# Reading a minibinder's interface with a sigma factor

Our target is an ECF-subfamily RNA polymerase sigma-70 factor from Bacillales, and our binder is a 93-residue minibinder. Every structure and every verdict on binding here comes from computation rather than experiment.

Target sequence: MKQDLFHELYTGCSKQVYAYLLGRTSSKDTAADLLHDVFLRIWNRMEVAERIPAEQRLYWIFSIASNRVKDHYRNSGNRKQAEEQIRGRHQATPSGDLSSLLAAREQFNELESAIGGLPEEFRCMLIMKAVGGMNSNQIGDALGIPAGTVRYKLSQARGLLVRQLGLLETEAAAGRRKTNG

Starting design: MSESEFDEKQAAYGLAFLYFMLWLERRFGIRLSEDEEEFLLRRLHERRRGFDPEDARRVFEEVFRDIERRHGFSPEERREALRFIRALVRRVQ

How does the starting design sit? Its helix 1 lays L15, L18, Y19 and L22 against a hydrophobic target surface that includes F108, L111, V131, L161 and L165. Helix 2 brings E34 and E37 to the target's basic K129, R151 and R158, while its H45 hydrogen-bonds to the backbone of target A130. Helix 4 rests on target R105 and F108.

Each mutant is made from, and compared with, the best design so far, called the reference. Substitutions are always in the binder, and residues numbered above 93 are always the target's.

## 1. D7M + E37D

Is D7M + E37D a gain, a loss or a wash? A predicted gain, and this mutant becomes the reference.

In helix 1, D7 has no steady partner, whereas methionine packs against target S14, K15 and Y18. In helix 2, the shorter D37 keeps the salt bridge to K129 but gives up the one to R158. The new packing is a plausible source of the gain, though neither substitution is tested alone.

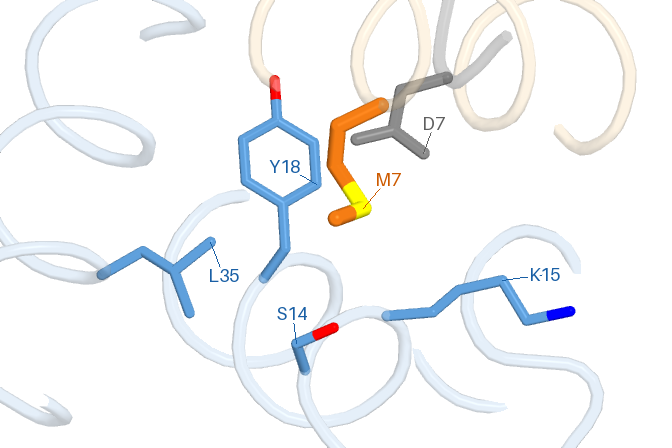
D7M beside target S14, K15, Y18 and L35, with the old side chain gray, the new one orange and target residues blue. In every panel, a dashed line is a polar contact in that particular model; the text goes by what most predictions agree on, which may be fewer bonds.

## 2. D37E + R91W

Does D37E + R91W leave predicted binding intact? Yes, essentially untouched, so the reference stays.

Glutamate at 37 recovers the bridge to R158. In helix 4, tryptophan lies against F108 as R91 does, but cannot keep arginine's bridge to E112. The changes may cancel, or neither may matter much.

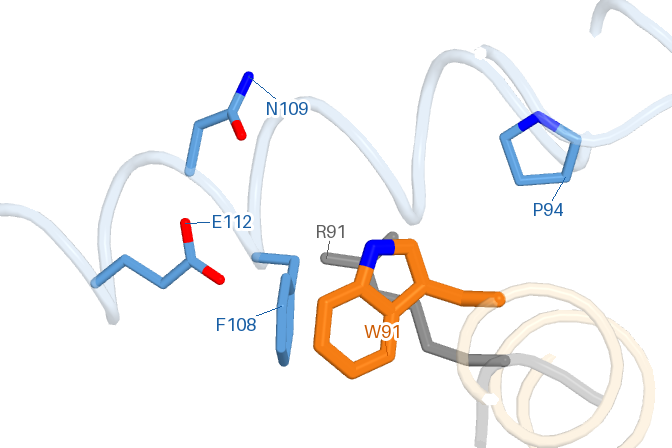
R91W with target P94, F108, N109 and E112.

## 3. Y19P + E34G + L88F

Is binding tighter or looser after Y19P + E34G + L88F? Much looser, by prediction.

The binder's Y19 touches Q107, F108 and L111 and hydrogen-bonds to the Q107 backbone; proline keeps only L111. G34 loses the hydrogen bond to S136 and the packing on R151, while F88 loses leucine's contact with F108. Proline and glycine also tend to destabilize helices, so there are several suspects.

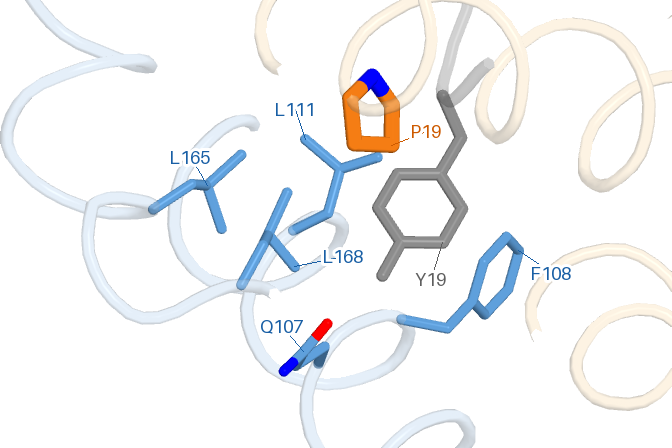
Y19P with target Q107, F108, L111, L165 and L168.

## 4. E25A

Suppose we introduce E25A: what happens to binding? It is predicted to stay put.

This helix 1 glutamate bridges to R158 and leans on V162, whereas alanine only grazes L167. The binder shifts, moving Y19 from Q107 and F108 toward E112 and I115. The salt bridge seems dispensable, perhaps because new packing compensates.

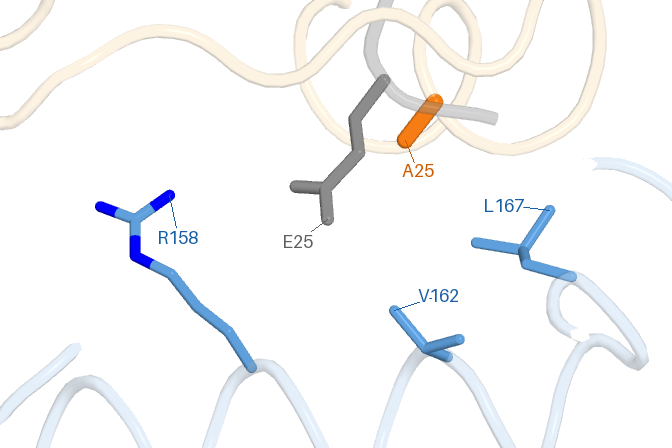
E25A with target R158, V162 and L167.

## 5. G14M + L22M + R31N

Do we gain, lose or break even with G14M + L22M + R31N? The prediction is a loss.

In helix 1, M14 packs against A130 and V131, which glycine hardly reaches, and M22 keeps L161 but trades L165 for V162. In the following loop, N31 drops arginine's hydrogen bond to S155, along with its unfavorable closeness to R158. The binder's Y19 also loses its hydrogen bond. We cannot single out one cause.

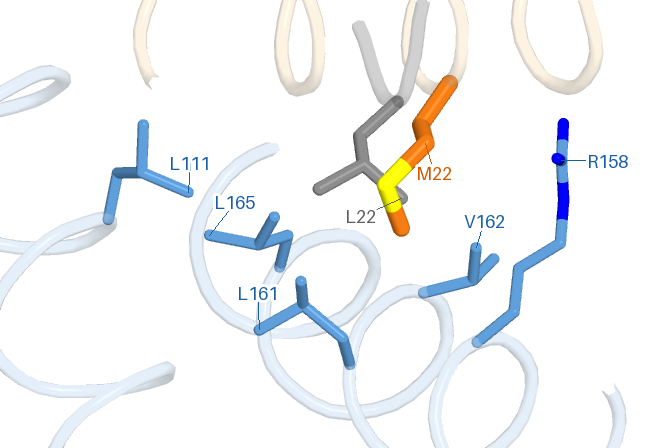
L22M with target L111, R158, L161, V162 and L165.

## 6. G14T + E34D + A87Q

Does binding survive G14T + E34D + A87Q intact? No, it is predicted to suffer badly.

Threonine at 14 settles against A130. D34 keeps its charge but loses the S136 hydrogen bond and only brushes R151 and R158, suggesting that reach matters here. In helix 4, Q87 gives up alanine's faint contact with A104. The binder shifts, and its L18 leaves A130.

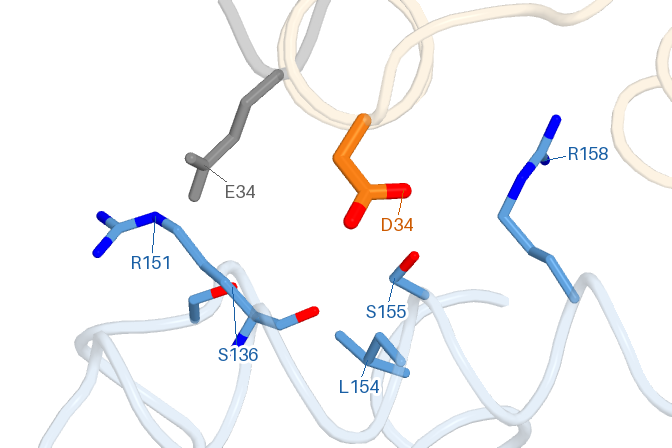
E34D with target S136, R151, L154, S155 and R158.

## 7. G14I + E38L

Tighter or looser with G14I + E38L? Far looser in the model.

I14 packs against A130 and V131. In helix 2, L38 touches N135 as glutamate does, but puts a hydrocarbon in polar surroundings. The binder moves, and its Y19 loses Q107. Each mutant that enlarges G14 has fared worse, which suggests there is little room there, although other substitutions always come along.

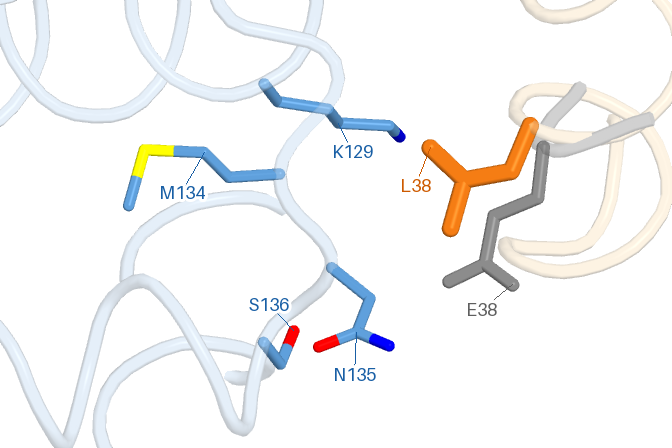
E38L with target K129, M134, N135 and S136.

## 8. I30V + L41F + R91A

What happens to binding if we bring in I30V + L41F + R91A? Predicted binding increases, and all three substitutions enter the reference.

V30, in the loop, merely skims R177. In helix 2, F41 extends leucine's contact with K129 to A130. A91 gives up F108 and the E112 salt bridge to sit against A104 and R105. The binder resettles, with its E38 now hydrogen-bonding to S136 and its L15 reaching F108. A better overall fit is plausible, but the credit cannot be divided.

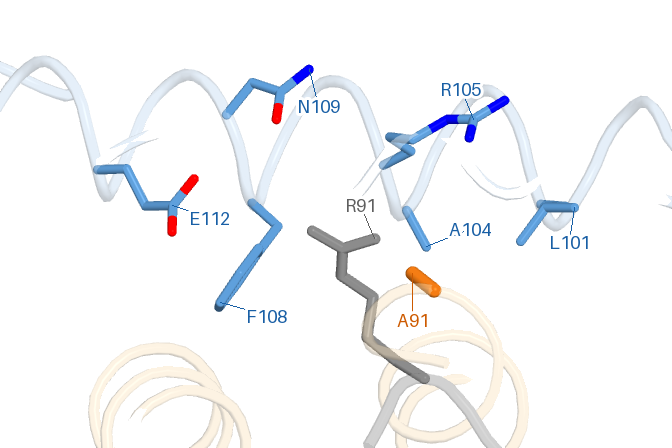
R91A with target L101, A104, R105, F108, N109 and E112.

## 9. Y19W + R27K

Gain, loss or wash for Y19W + R27K? A predicted wash.

Tryptophan covers the same Q107, L111 and L165 as tyrosine, so this patch apparently accepts a larger ring without rewarding it. In helix 1, K27 loses only a glancing contact with R176.

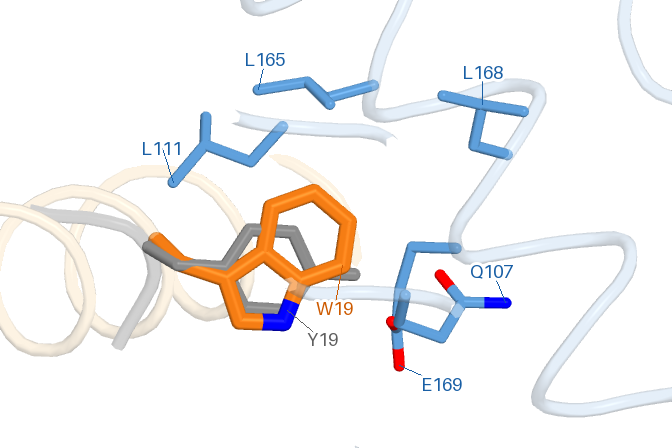
Y19W with target Q107, L111, L165, L168 and E169.

## 10. Y19F

Does Y19F preserve binding? Yes, the prediction hardly moves.

Phenylalanine keeps Q107 and L111 but lets go of L165, while the binder's L88 picks up F108. The tyrosine hydroxyl appears unnecessary.

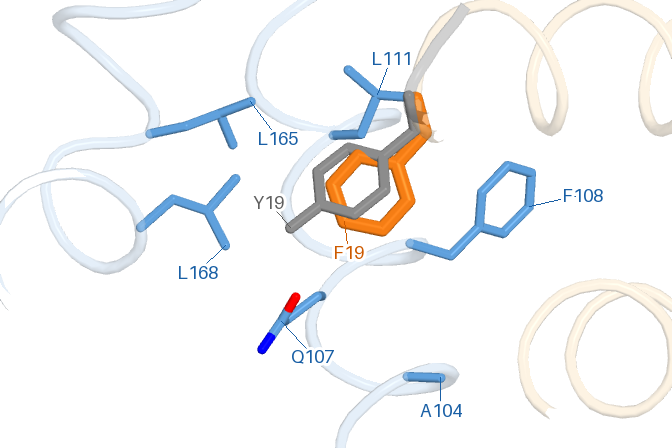
Y19F with target A104, Q107, F108, L111, L165 and L168.

## 11. R26N

Does R26N tighten or loosen predicted binding? Neither, really.

Late in helix 1, arginine lies along L167 and E169, while the shorter asparagine touches V162. The binder's E38 also loses its hydrogen bonds to S136. Neither those bonds nor the arginine seems essential.

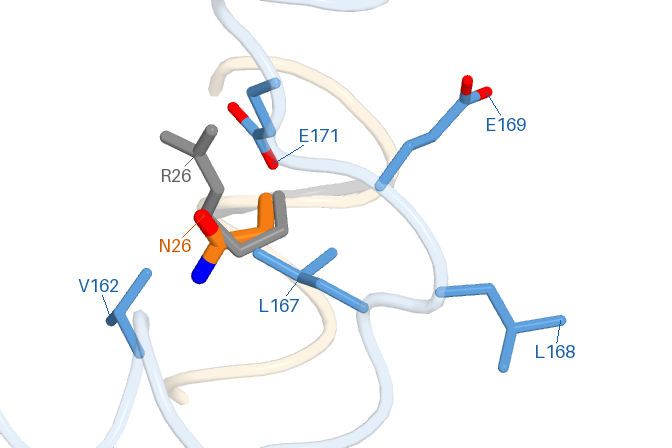
R26N with target V162, L167, L168, E169 and E171.

## 12. A16Q

Now introduce A16Q: how does binding respond? It is predicted to increase, and this mutant becomes the reference.

From helix 1, alanine scarcely reaches F108, whereas glutamine is long enough to lie against it. Elsewhere, the binder's Q10 gains a hydrogen bond to the V131 backbone and its E34 meets L154, while its H45 loses a hydrogen bond to target K15. The gain belongs to this lone substitution, probably in part through covering the aromatic ring.

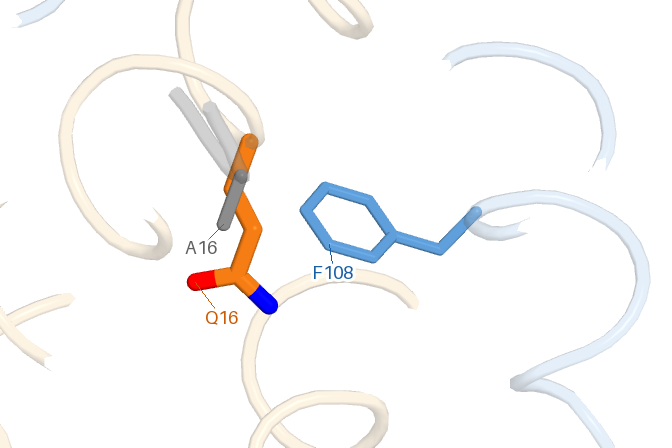
A16Q with target F108.

## 13. S4R

Is S4R a step up, a step down or a wash? A wash, as computed.

Near the start of helix 1, serine only grazes target A32. Arginine packs against it and forms salt bridges with target D29 and D33. Why no benefit? Exposed ion pairs may do little more than replace interactions with water.

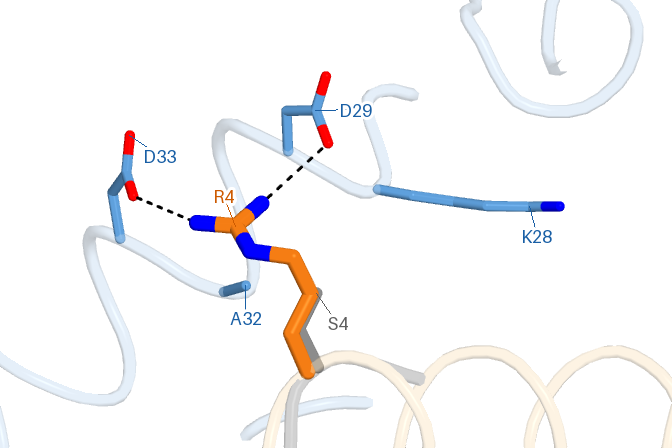
S4R with target K28, D29, A32 and D33.

## 14. Q10S + E46S

Does Q10S + E46S leave binding intact? No, predicted binding falls sharply.

In helix 1, Q10 packs against target K15 and hydrogen-bonds to the V131 backbone; serine is too short to do either well. The binder's L18 also loses L126. Position 46, in helix 2, has no steady partner before or after, so Q10S is the likelier cause, though an effect of E46S on the fold remains possible.

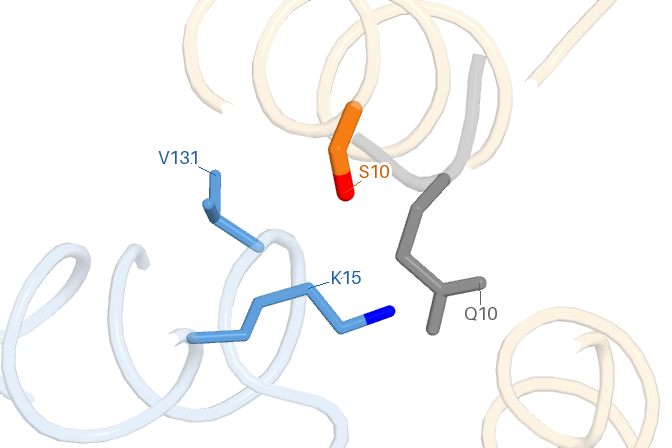
Q10S with target K15 and V131.

## 15. H45N

Is binding tighter or looser after H45N? Much looser, according to the prediction.

This helix 2 histidine hydrogen-bonds to the A130 backbone and packs against V131 and G133. Asparagine keeps only G133. The binder's Q10 also loses its hydrogen bond, and its D35 loses a salt bridge to R151. The ring probably supplies a shape and reach that a small amide cannot match.

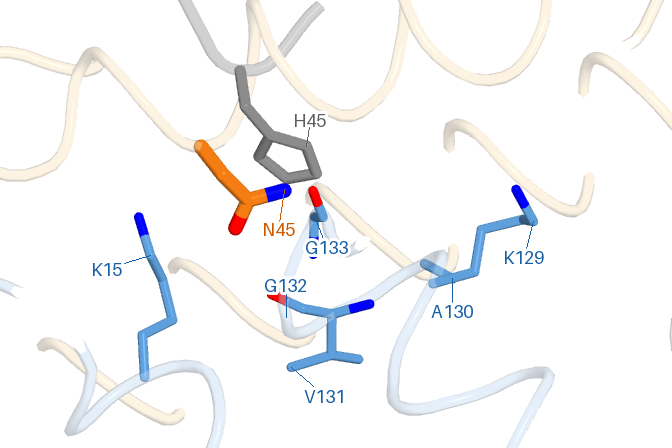
H45N with target K15, K129, A130, V131, G132 and G133.

## 16. S4R + H45N

What happens when we combine S4R + H45N? Predicted binding drops steeply.

R4 bridges to target D29, and N45 makes a backbone hydrogen bond with target K15, but histidine's contacts with A130 and V131 are again missing. Since S4R alone is neutral and H45N alone is costly, the loss points to position 45.

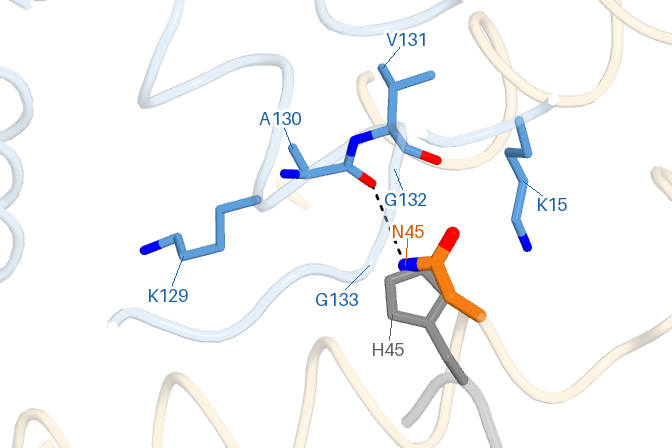
H45N, in the double mutant, with target K15, K129, A130, V131, G132 and G133.

## 17. Y19W + R90V

Gain, loss or wash with Y19W + R90V? The model gives a wash.

W19 keeps tyrosine's packing partners but loses its hydrogen bond to Q107. In helix 4, V90 touches L101, where arginine has no steady contact. Again, either aromatic ring seems to serve at 19.

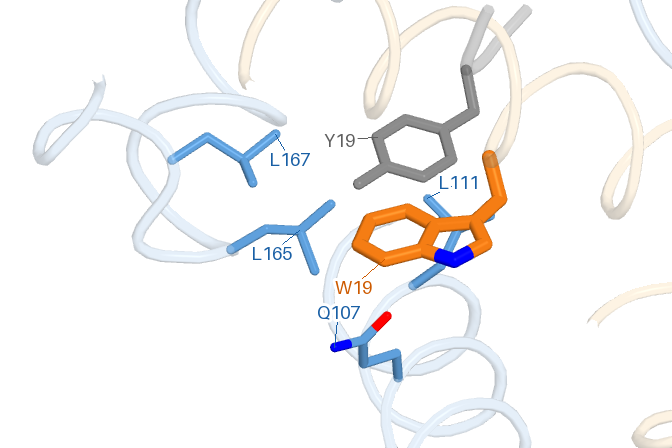
Y19W with target Q107, L111, L165 and L167.

## 18. R26Q + R86E

Does binding hold up under R26Q + R86E? No, it is predicted to weaken.

Q26 keeps V162, trades G166 for L167 and adds a backbone hydrogen bond with T170. Position 86, in helix 4, has no steady target contact with either charge. Farther away, the binder's Q10 loses both partners and its Y19 loses a hydrogen bond. The local contacts do not explain this result, especially as R26N was tolerated earlier.

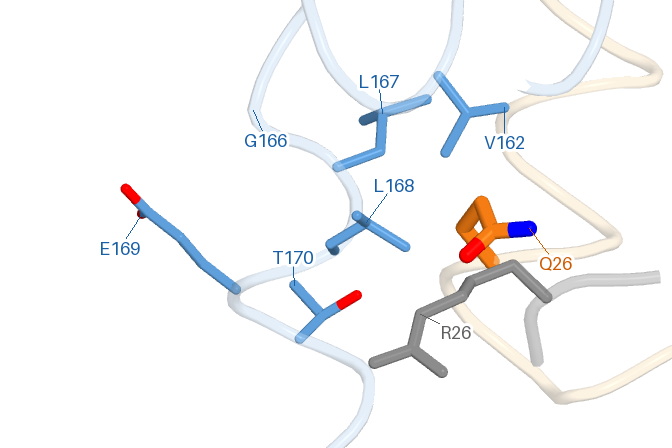
R26Q with target V162, G166, L167, L168, E169 and T170.

## What does this target want?

The best design is mutant 12, carrying D7M + A16Q + I30V + E37D + L41F + R91A. Its modelled interface is confident, and its predicted binding is far better than the starting design's.

Final design: MSESEFMEKQAAYGLQFLYFMLWLERRFGVRLSEDEDEFLFRRLHERRRGFDPEDARRVFEEVFRDIERRHGFSPEERREALRFIRALVRAVQ

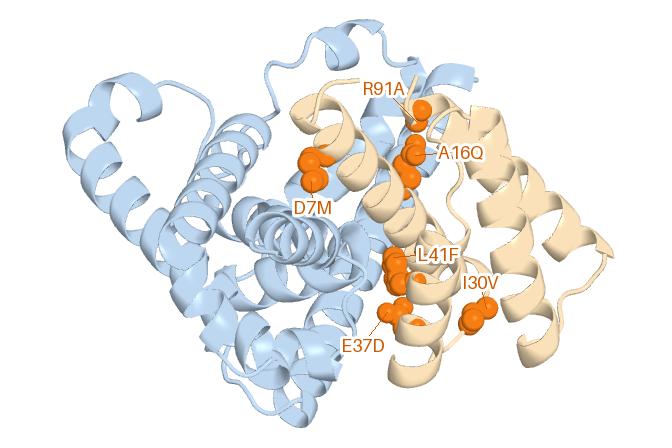
The final complex, with the target pale blue, the binder pale orange and side chains that differ from the start as orange spheres.

On the binder's helix 1, the predictions favor a continuous packing face: M7 against target S14, K15 and Y18, glutamine at 16 against F108, and leucines at 15, 18 and 22 along the hydrophobic surface. Position 19 accepts tyrosine, phenylalanine or tryptophan.

They also favor polar side chains that reach the target's backbone at A130 and V131: most clearly histidine at 45, and probably glutamine at 10. Helix 2 does well with acids at 34, 35, 37 and 38 facing K129, R151 and R158, and with phenylalanine at 41. Alanine suffices at 91, while salt bridges from 4 or 25 bring no evident benefit.

The clearest substitution to avoid is H45N. On the weaker evidence of combined substitutions, the predictions also disfavor enlarging G14, shortening Q10 or E34, and placing proline at 19 or leucine at 38.